Editing a nanobody against a Paenibacillaceae universal stress protein

The nanobody covers a largely hydrophobic patch of a universal stress protein from Paenibacillaceae. The patch is built from loops and helical segments, with aromatic, aliphatic and proline side chains lying beside glutamines and a few charged residues.

Target sequence: MFNRILVAYDGSELSRKALDKAISLATEQGASIVAAHVYQLPVFVIGQGYALPNDFLVQMRERARQNVAEAEKLLDRLPNSKAVLLEGVPDKEIVEYAEANGIDLIVMGSRGLGAIREMVLGSVSHRVVQHAKASVLVVKE

Starting nanobody: QVQLQESGGGLVQAGGSLRLSCAASGSINSGHLLGWYRQAPGKQREFVAISWRDFTFLAGSVKGRFTISRDNAKNTVYLQMNSLEPEDTAVYYCNVLNERGQYWGQGTQVTVSA

Backbone model:
């Protein structure tokens, strides 16, 4: 029995599968969904103060906004549901958002974009399972 | 410390193609930003392409004509330049940005004749 579900969405096929499963669950239980896309810049670049090219920054944000818009379309028939854009380190932003917003279930794929296929569980999903206080549903391929 | 060596520049007619290579002395990985920049005479150095993780980013002026790729096993980044125009004439610089700093090659000249 879950009331407020957070879905980690990065535009990958596996994250889309995770969103679809969360929608099915929310529909059956009368829950609401927040689909979160975490927009990440290279951490070492930010910490060192190097300027990134404006075109790179624009393209990164355009990709992020497209992912949010896609999730919004998929959620438009669910009451009290939305997509949000978060900026930062994915596992940290997901866990912090969940605590701050009363999330009782986090749904995510076992791997995201950029993970190598030899990994059973990507670094983001591993850290979310390890650190989240909410229940975590990991959707496998 | 990463040392970078570009190759593949030269003179080419408009409409032609060139492939630039940049060999890195140290290990590169998917989390490092690998890029190409260019500088025409009298102009500021400008962004051309970046490869980061499984993403690639291209300047608007080269989108659809240039492609960036990387081979991490060979510590090499490539820039495939197709449909070259005289406005692409510049010195092209390889760039690596990693957790230790930013590194530049010495540049390779690309000249596109009408």
């Amino acid at each position: 029995m879950f009331n407020r579900i957070l879905v980690a969405y990065d535009g990958s096929e596996l994250s889309r599968k995770a969103l679809d499963k969360a929608i099915s669950l929310a529909t059956e239980q009368g829950a609401s969904i927040v689909a979160a896309h975490v927009y990440q810049l290279p951490v070492f670049v930010i910490g060192q103060g190097y300027a990134l090219p404006n075109d790179f920054l624009v393209q990164m944000r355009e990709r992020a906004r497209q992912n949010v818009a896609e999730a919004e379309k998929l959620l438009d028939r669910l009451p009290n549901s939305k997509a949000v854009l978060l900026e930062g380190v994915p596992d940290k932003e997901i866990v912090e958002y969940a605590e701050a917003n009363g999330i009782d279930l986090i749904v995510m794929g076992s791997r995201g974009l950029g993970a190598i296929r030899e990994m059973v569980l990507g670094s983001v999903s591993h850290r979310v399972v390890q650190h989240a206080k909410a229940s975590v549903l990991v959707v496998k391929e | 410390q990463v040392q970078l060596q570009e190759s593949g520049g030269g003179l080419v007619q408009a409409g032609g193609s060139l492939r630039l290579s940049c060999a890195a002395s140290g290990s590169i990985n998917s989390g490092h930003l690998l890029g190409w920049y260019r500088q025409a005479p009298g102009k500021q150095r400008e962004f051309v392409a970046i490869s980061w993780r499984d993403f690639t980013f291209l300047a608007g002026s080269v989108k659809g004509r240039f492609t960036i790729s990387r081979d991490n096993a060979k510590n090499t980044v490539y820039l495939q330049m197709n449909s070259l125009e005289p406005e692409d004439t510049a010195v092209y610089y390889c760039n690596v940005l990693n957790e230790r700093g930013q590194y530049w090659g010495q540049g390779t000249q690309v000249t596109v004749s009408a």

Every structure here is a model, and every gain, loss or tie is estimated by computer, not measured. Residues are numbered sequentially along each chain, not by an antibody scheme, and belong to the binder unless labelled as the target's. Each variant is built on the best design so far, called the reference, and compared with it. Edits come in threes, so their individual effects usually remain uncertain.

The first variant combines A59->Y in CDR2 with L97->I and R100->H in CDR3. L97 rests on target F44, V45 and Y50, while A59 and R100 only graze target D55 and Q48, respectively. The predicted effect is neutral, and the starting design remains the reference. I97 keeps target V45 and Y50, and the other two positions stay peripheral. D54 gains a salt bridge to target R63, perhaps offsetting packing lost at L33 and Y37.

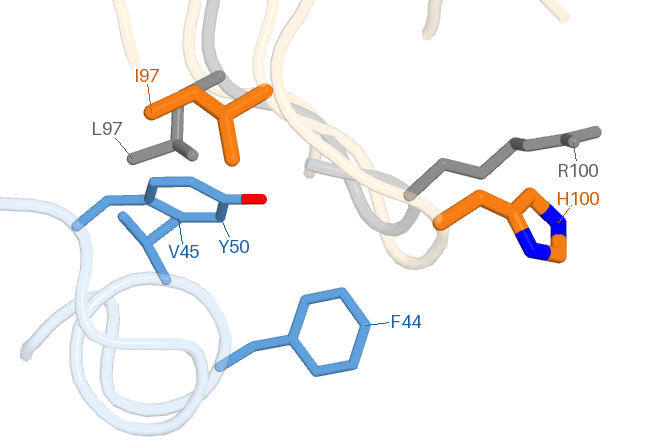
L97->I and R100->H near target F44, V45 and Y50, with old side chains gray, new ones orange and target residues blue. Here and below, any dashes link polar atoms that lie close in one sampled model; a bond that most other predictions lack is treated as absent in the text.

Next come W52->Y in CDR2 and L97->I and Q102->D in CDR3. W52 lies against target L41, P42 and M60, and both L97 and Q102 touch target Y50. This variant is superior by the score and becomes the reference. In a shifted pose, Y52 keeps the tryptophan's partners and adds a hydrogen bond to the backbone of target Q40. I97 reaches target L52, D102 stays on target Y50, and framework Y37 bonds to the backbone of target A51. Adding polar anchors while retaining hydrophobic packing may explain the gain.

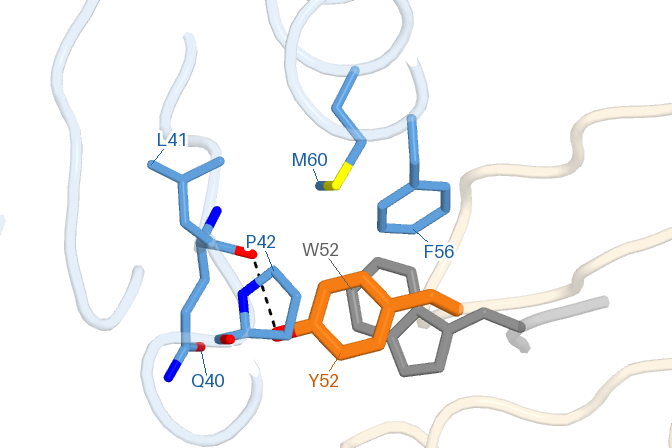
W52->Y beside target Q40, L41, P42 and M60.

R53->M, F57->L and D102->M alter a hydrogen bond to target Q40, a ring against target P53, D55 and Q59, and a contact with target Y50, respectively. The predicted effect is negative. The pose moves, M53 finds no stable partner, and L33 leaves target P42, F44 and F56 for other residues. L57 and M102 still touch the target, so the rearrangement may matter more than their own fit.

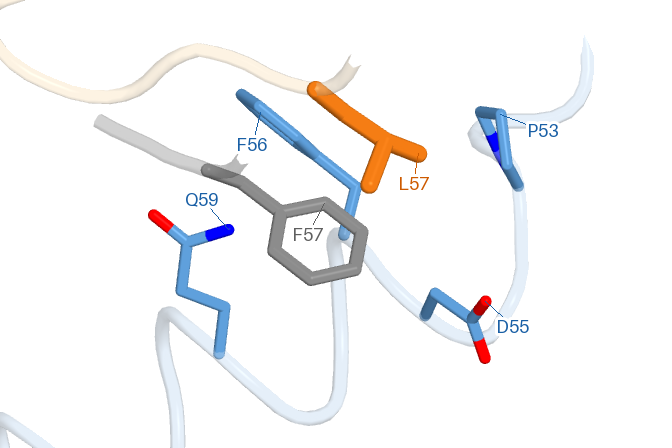
F57->L near target P53, D55, F56 and Q59.

Another variant carries L33->V, D54->Y and F55->L. L33, in CDR1, sits on target P42, F44 and F56. D54 touches target L113, and F55 spans target F56, Q59, M60 and R63. By the score, the result is inferior. Y54 stays on target L113, but V33 reaches only target P42 and V45, and L55 only target R63. The smaller side chains probably cover the patch less well, and Y37 also loses its backbone bond.

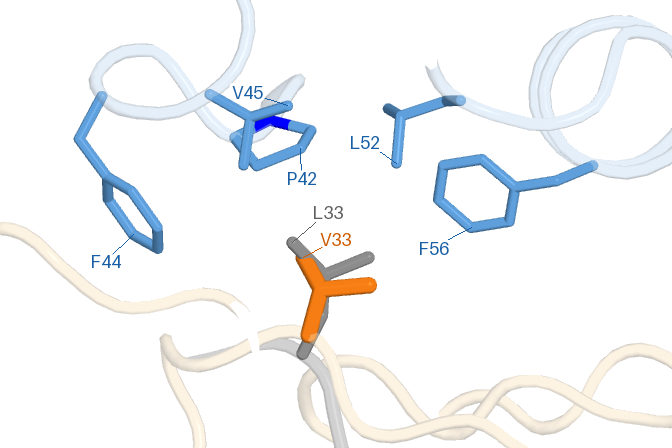
L33->V among target P42, F44, V45, L52 and F56.

Y52->F removes the hydroxyl from the residue bonded to target Q40, while F57->D replaces the ring over target P53, D55 and Q59, and D102->I changes a neighbor of target Y50. The predicted effect is strongly negative. F52 and I102 touch more target residues than their predecessors, yet the bonds to the backbones of target Q40 and A51 disappear. D57 meets only target F56, and a carboxylate beside that ring and near target D55 is plausibly unfavorable.

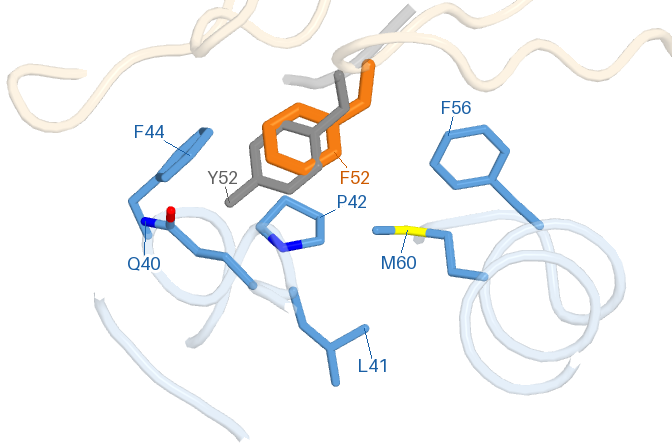
Y52->F with target Q40, L41, P42, F44, F56 and M60.

L33->D puts a charge where leucine meets target P42, F44 and F56. It comes with F57->M, over target P53, and N98->L, at a CDR3 position that just brushes target F44. The variant is far inferior by the score, and no reliable binding pose emerges. Burying aspartate among nonpolar groups is a likely cost, though there are no dependable contacts to check.

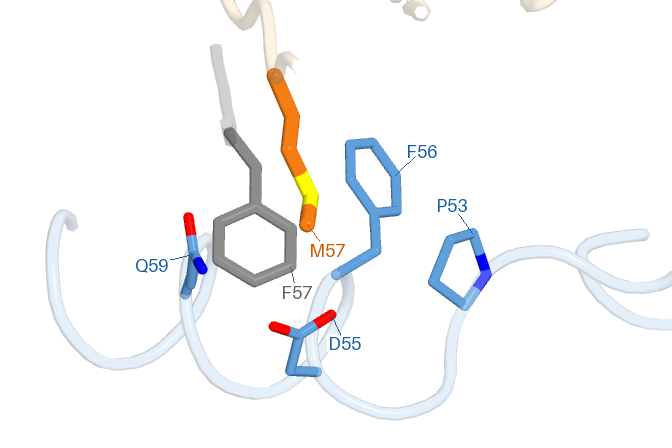
F57->M near target P53, D55, F56 and Q59.

Y52->K, N98->F and D102->W change the ring on target L41, P42 and M60, the marginal neighbor of target F44, and the acid beside target Y50. Here the predicted effect is heavily negative, with the nanobody's placement left uncertain. Lysine may suit that hydrophobic site poorly, and the two new rings may be hard to accommodate.

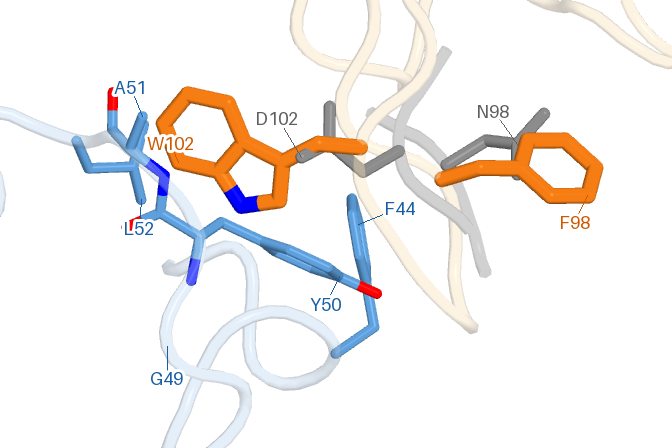
D102->W and N98->F, overlaid on the reference pose, near target F44, Y50, A51 and L52.

The following set is D54->N, F57->L and E99->R. D54 touches target L113, F57 covers target P53, D55 and Q59, and E99, in CDR3, leans on target F44. The predicted effect is positive, and this variant takes over as the reference. N54 just skims target D10, L57 keeps target Q59, and R99 stays on target F44. T56 gains a backbone hydrogen bond to target R63, while Y52 no longer shows its bond to target Q40. Shedding negative charge near target acids may help. F57->L also appeared in an inferior variant, so it cannot simply take the credit.

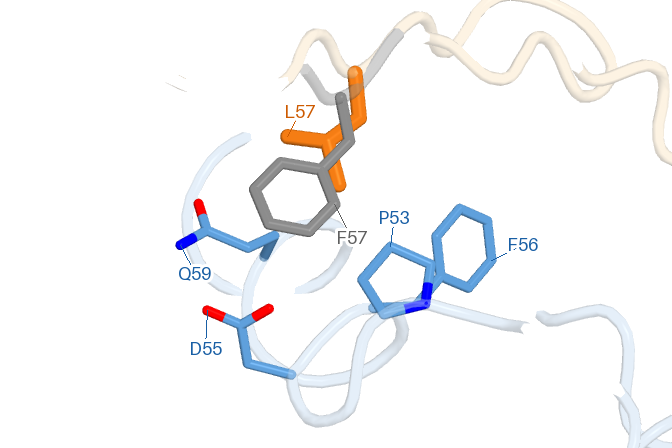
F57->L alongside target P53, D55, F56 and Q59.

On this reference, Y52->S and R53->A shorten the residues that meet target L41, P42, M60 and Q40, while N98->F enlarges one that grazes target F44 and Y50. The score places the variant far below the reference, and its pose is unresolved. Lost CDR2 packing could be responsible, as could the phenylalanine.

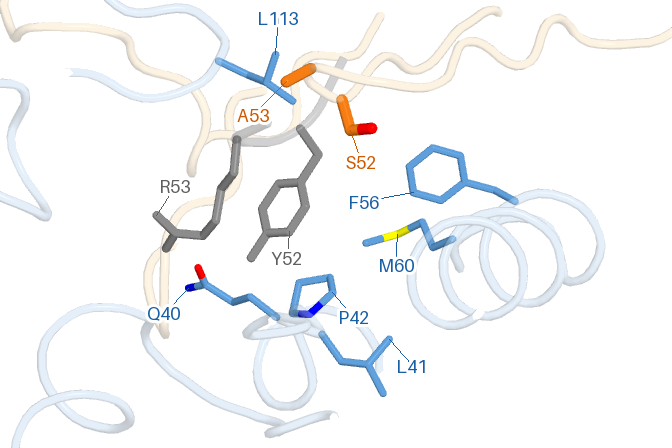
Y52->S and R53->A near target Q40, L41, P42 and M60.

Y52->V also shrinks the residue on target L41, P42 and M60, this time alongside R99->T at target F44 and D102->E at target Y50. The score is essentially unchanged, and the reference stays. V52 retains only target M60, and T99 keeps target F44. E102 bonds to the backbone of target A51 and L33 adds target V45 and L52, which may compensate. A ring at position 52 is evidently dispensable in this combination.

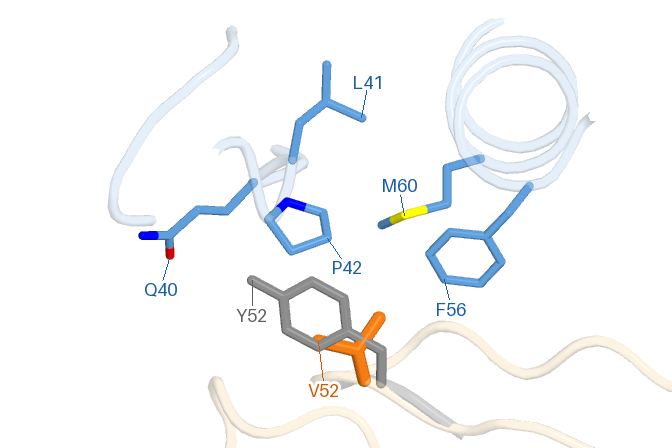
Y52->V beside target Q40, L41, P42, F56 and M60.

I97->W, N98->R and R99->L rewrite a stretch of CDR3 in which I97 packs against target Y50 and L52, N98 makes glancing contacts, and R99 meets target F44. The combination is much inferior by the score. W97 spreads onto target F44 and V45, but R98 and L99 hardly reach target F44. D102 and framework W104 lose target Y50 and A51, and the T56 bond goes. The bulkier loop may displace its neighbors.

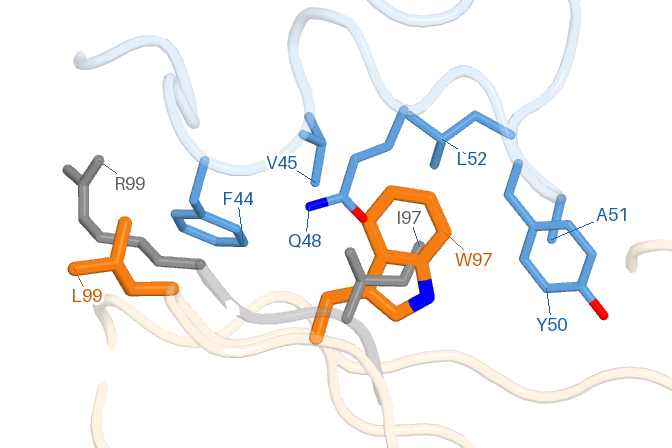
I97->W and R99->L near target F44, V45, Y50 and L52.

L33->Y, R53->Y and N98->H bring rings to the positions facing target P42, F44 and F56, bonding to target Q40, and skirting target F44 and Y50. A large negative effect is predicted, and no convincing complex forms in the model. Crowding at 33 is possible. Every variant that replaces N98 has also fared much worse, hinting that it supports the loop's shape.

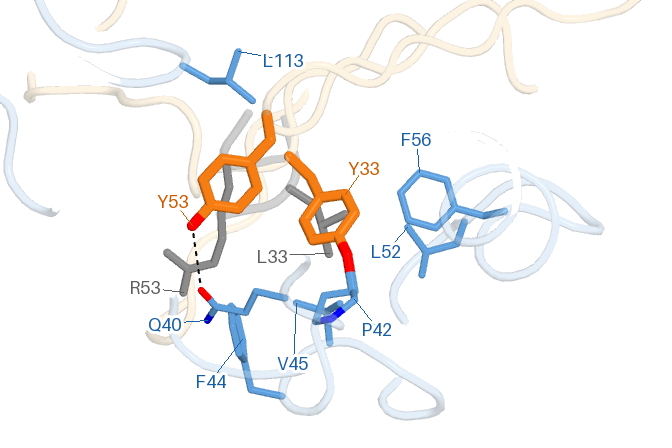
L33->Y and R53->Y near target Q40, P42, F44 and F56.

With R53->F, L57->F and D102->E, the residues replaced contact target Q40, Q59 and Y50, respectively. The predicted effect is about neutral, so the edits are not kept. F53 packs against target Q40 without a hydrogen bond, F57 adds target P53, and E102 again bonds to the backbone of target A51. These gains and losses may roughly cancel.

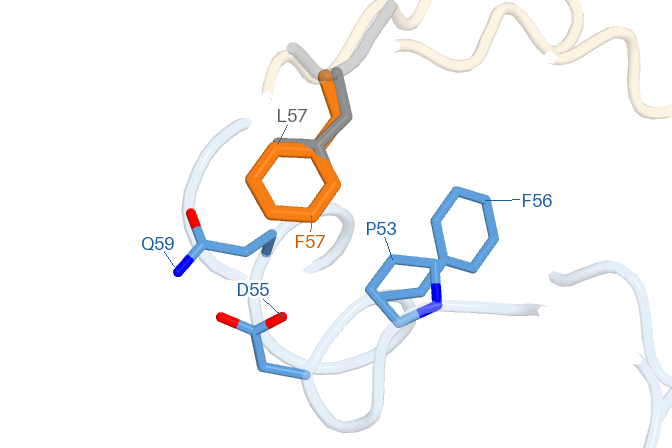
L57->F over target P53, D55, F56 and Q59.

L33->V, Y52->G and L57->A trim side chains that cover target P42, F44 and F56, target L41 and M60, and target Q59. This design is far inferior by the score and has no trustworthy pose. Together, the truncations probably remove too much nonpolar surface.

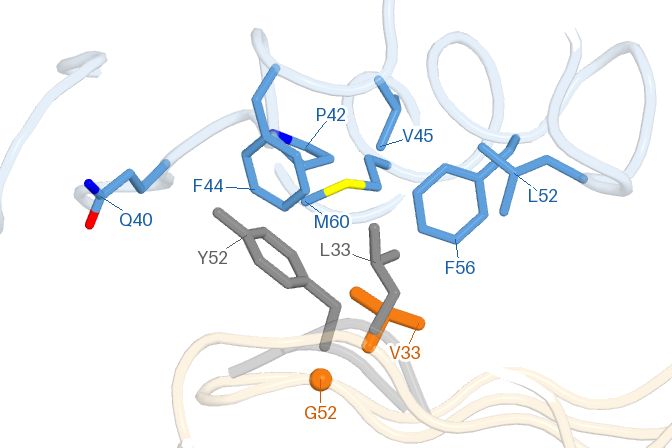
L33->V and Y52->G, overlaid on the reference pose, near target P42, F44, F56 and M60.

Y52->L, R53->Q and F55->P alter CDR2 where it meets target L41 and P42, bonds to target Q40, and lies along the helix from target F56 to R63. The predicted effect is sharply negative, again without a settled pose. Proline removes a broad aromatic contact and restricts the backbone, either of which could disrupt the loop.

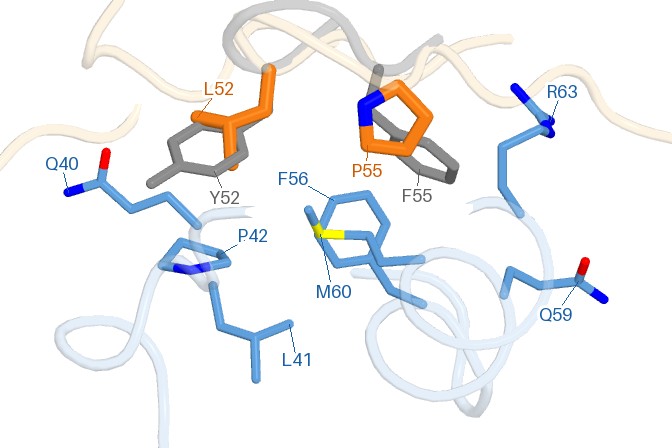
Y52->L and F55->P, overlaid on the reference pose, near target L41, P42, F56, M60 and R63.

The best design overall carries W52->Y, D54->N, F57->L, L97->I, E99->R and Q102->D. It is far superior to the start by the score, although its modelled interface is only moderately confident.

Final nanobody: QVQLQESGGGLVQAGGSLRLSCAASGSINSGHLLGWYRQAPGKQREFVAISYRNFTLLAGSVKGRFTISRDNAKNTVYLQMNSLEPEDTAVYYCNVINRRGDYWGQGTQVTVSA

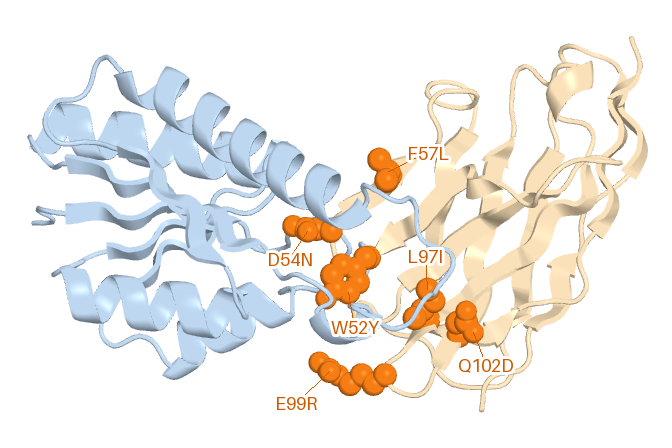
The final complex, with the target pale blue, the binder pale orange and side chains that differ from the start as orange spheres.

For this target, the predictions favor a hydrophobic center with polar anchors around it. Leucine at 33 covers target P42, F44 and F56, phenylalanine at 55 lies along the target helix, and a medium-sized aliphatic residue at 97 meets target Y50. Tyrosine suits 52, though valine can be tolerated, and either leucine or phenylalanine serves at 57. At the edges, Y37 bonds to target A51, the T56 backbone to target R63, and the replaceable R53 to target Q40, while aspartate or glutamate fits at 102. With the caution that no edit was tested alone, the predictions argue against replacing L33, F55 or N98, placing charge at 33, 52 or 57, adding bulk at 97, putting hydrophobic residues at 102, or trimming several packing residues at once.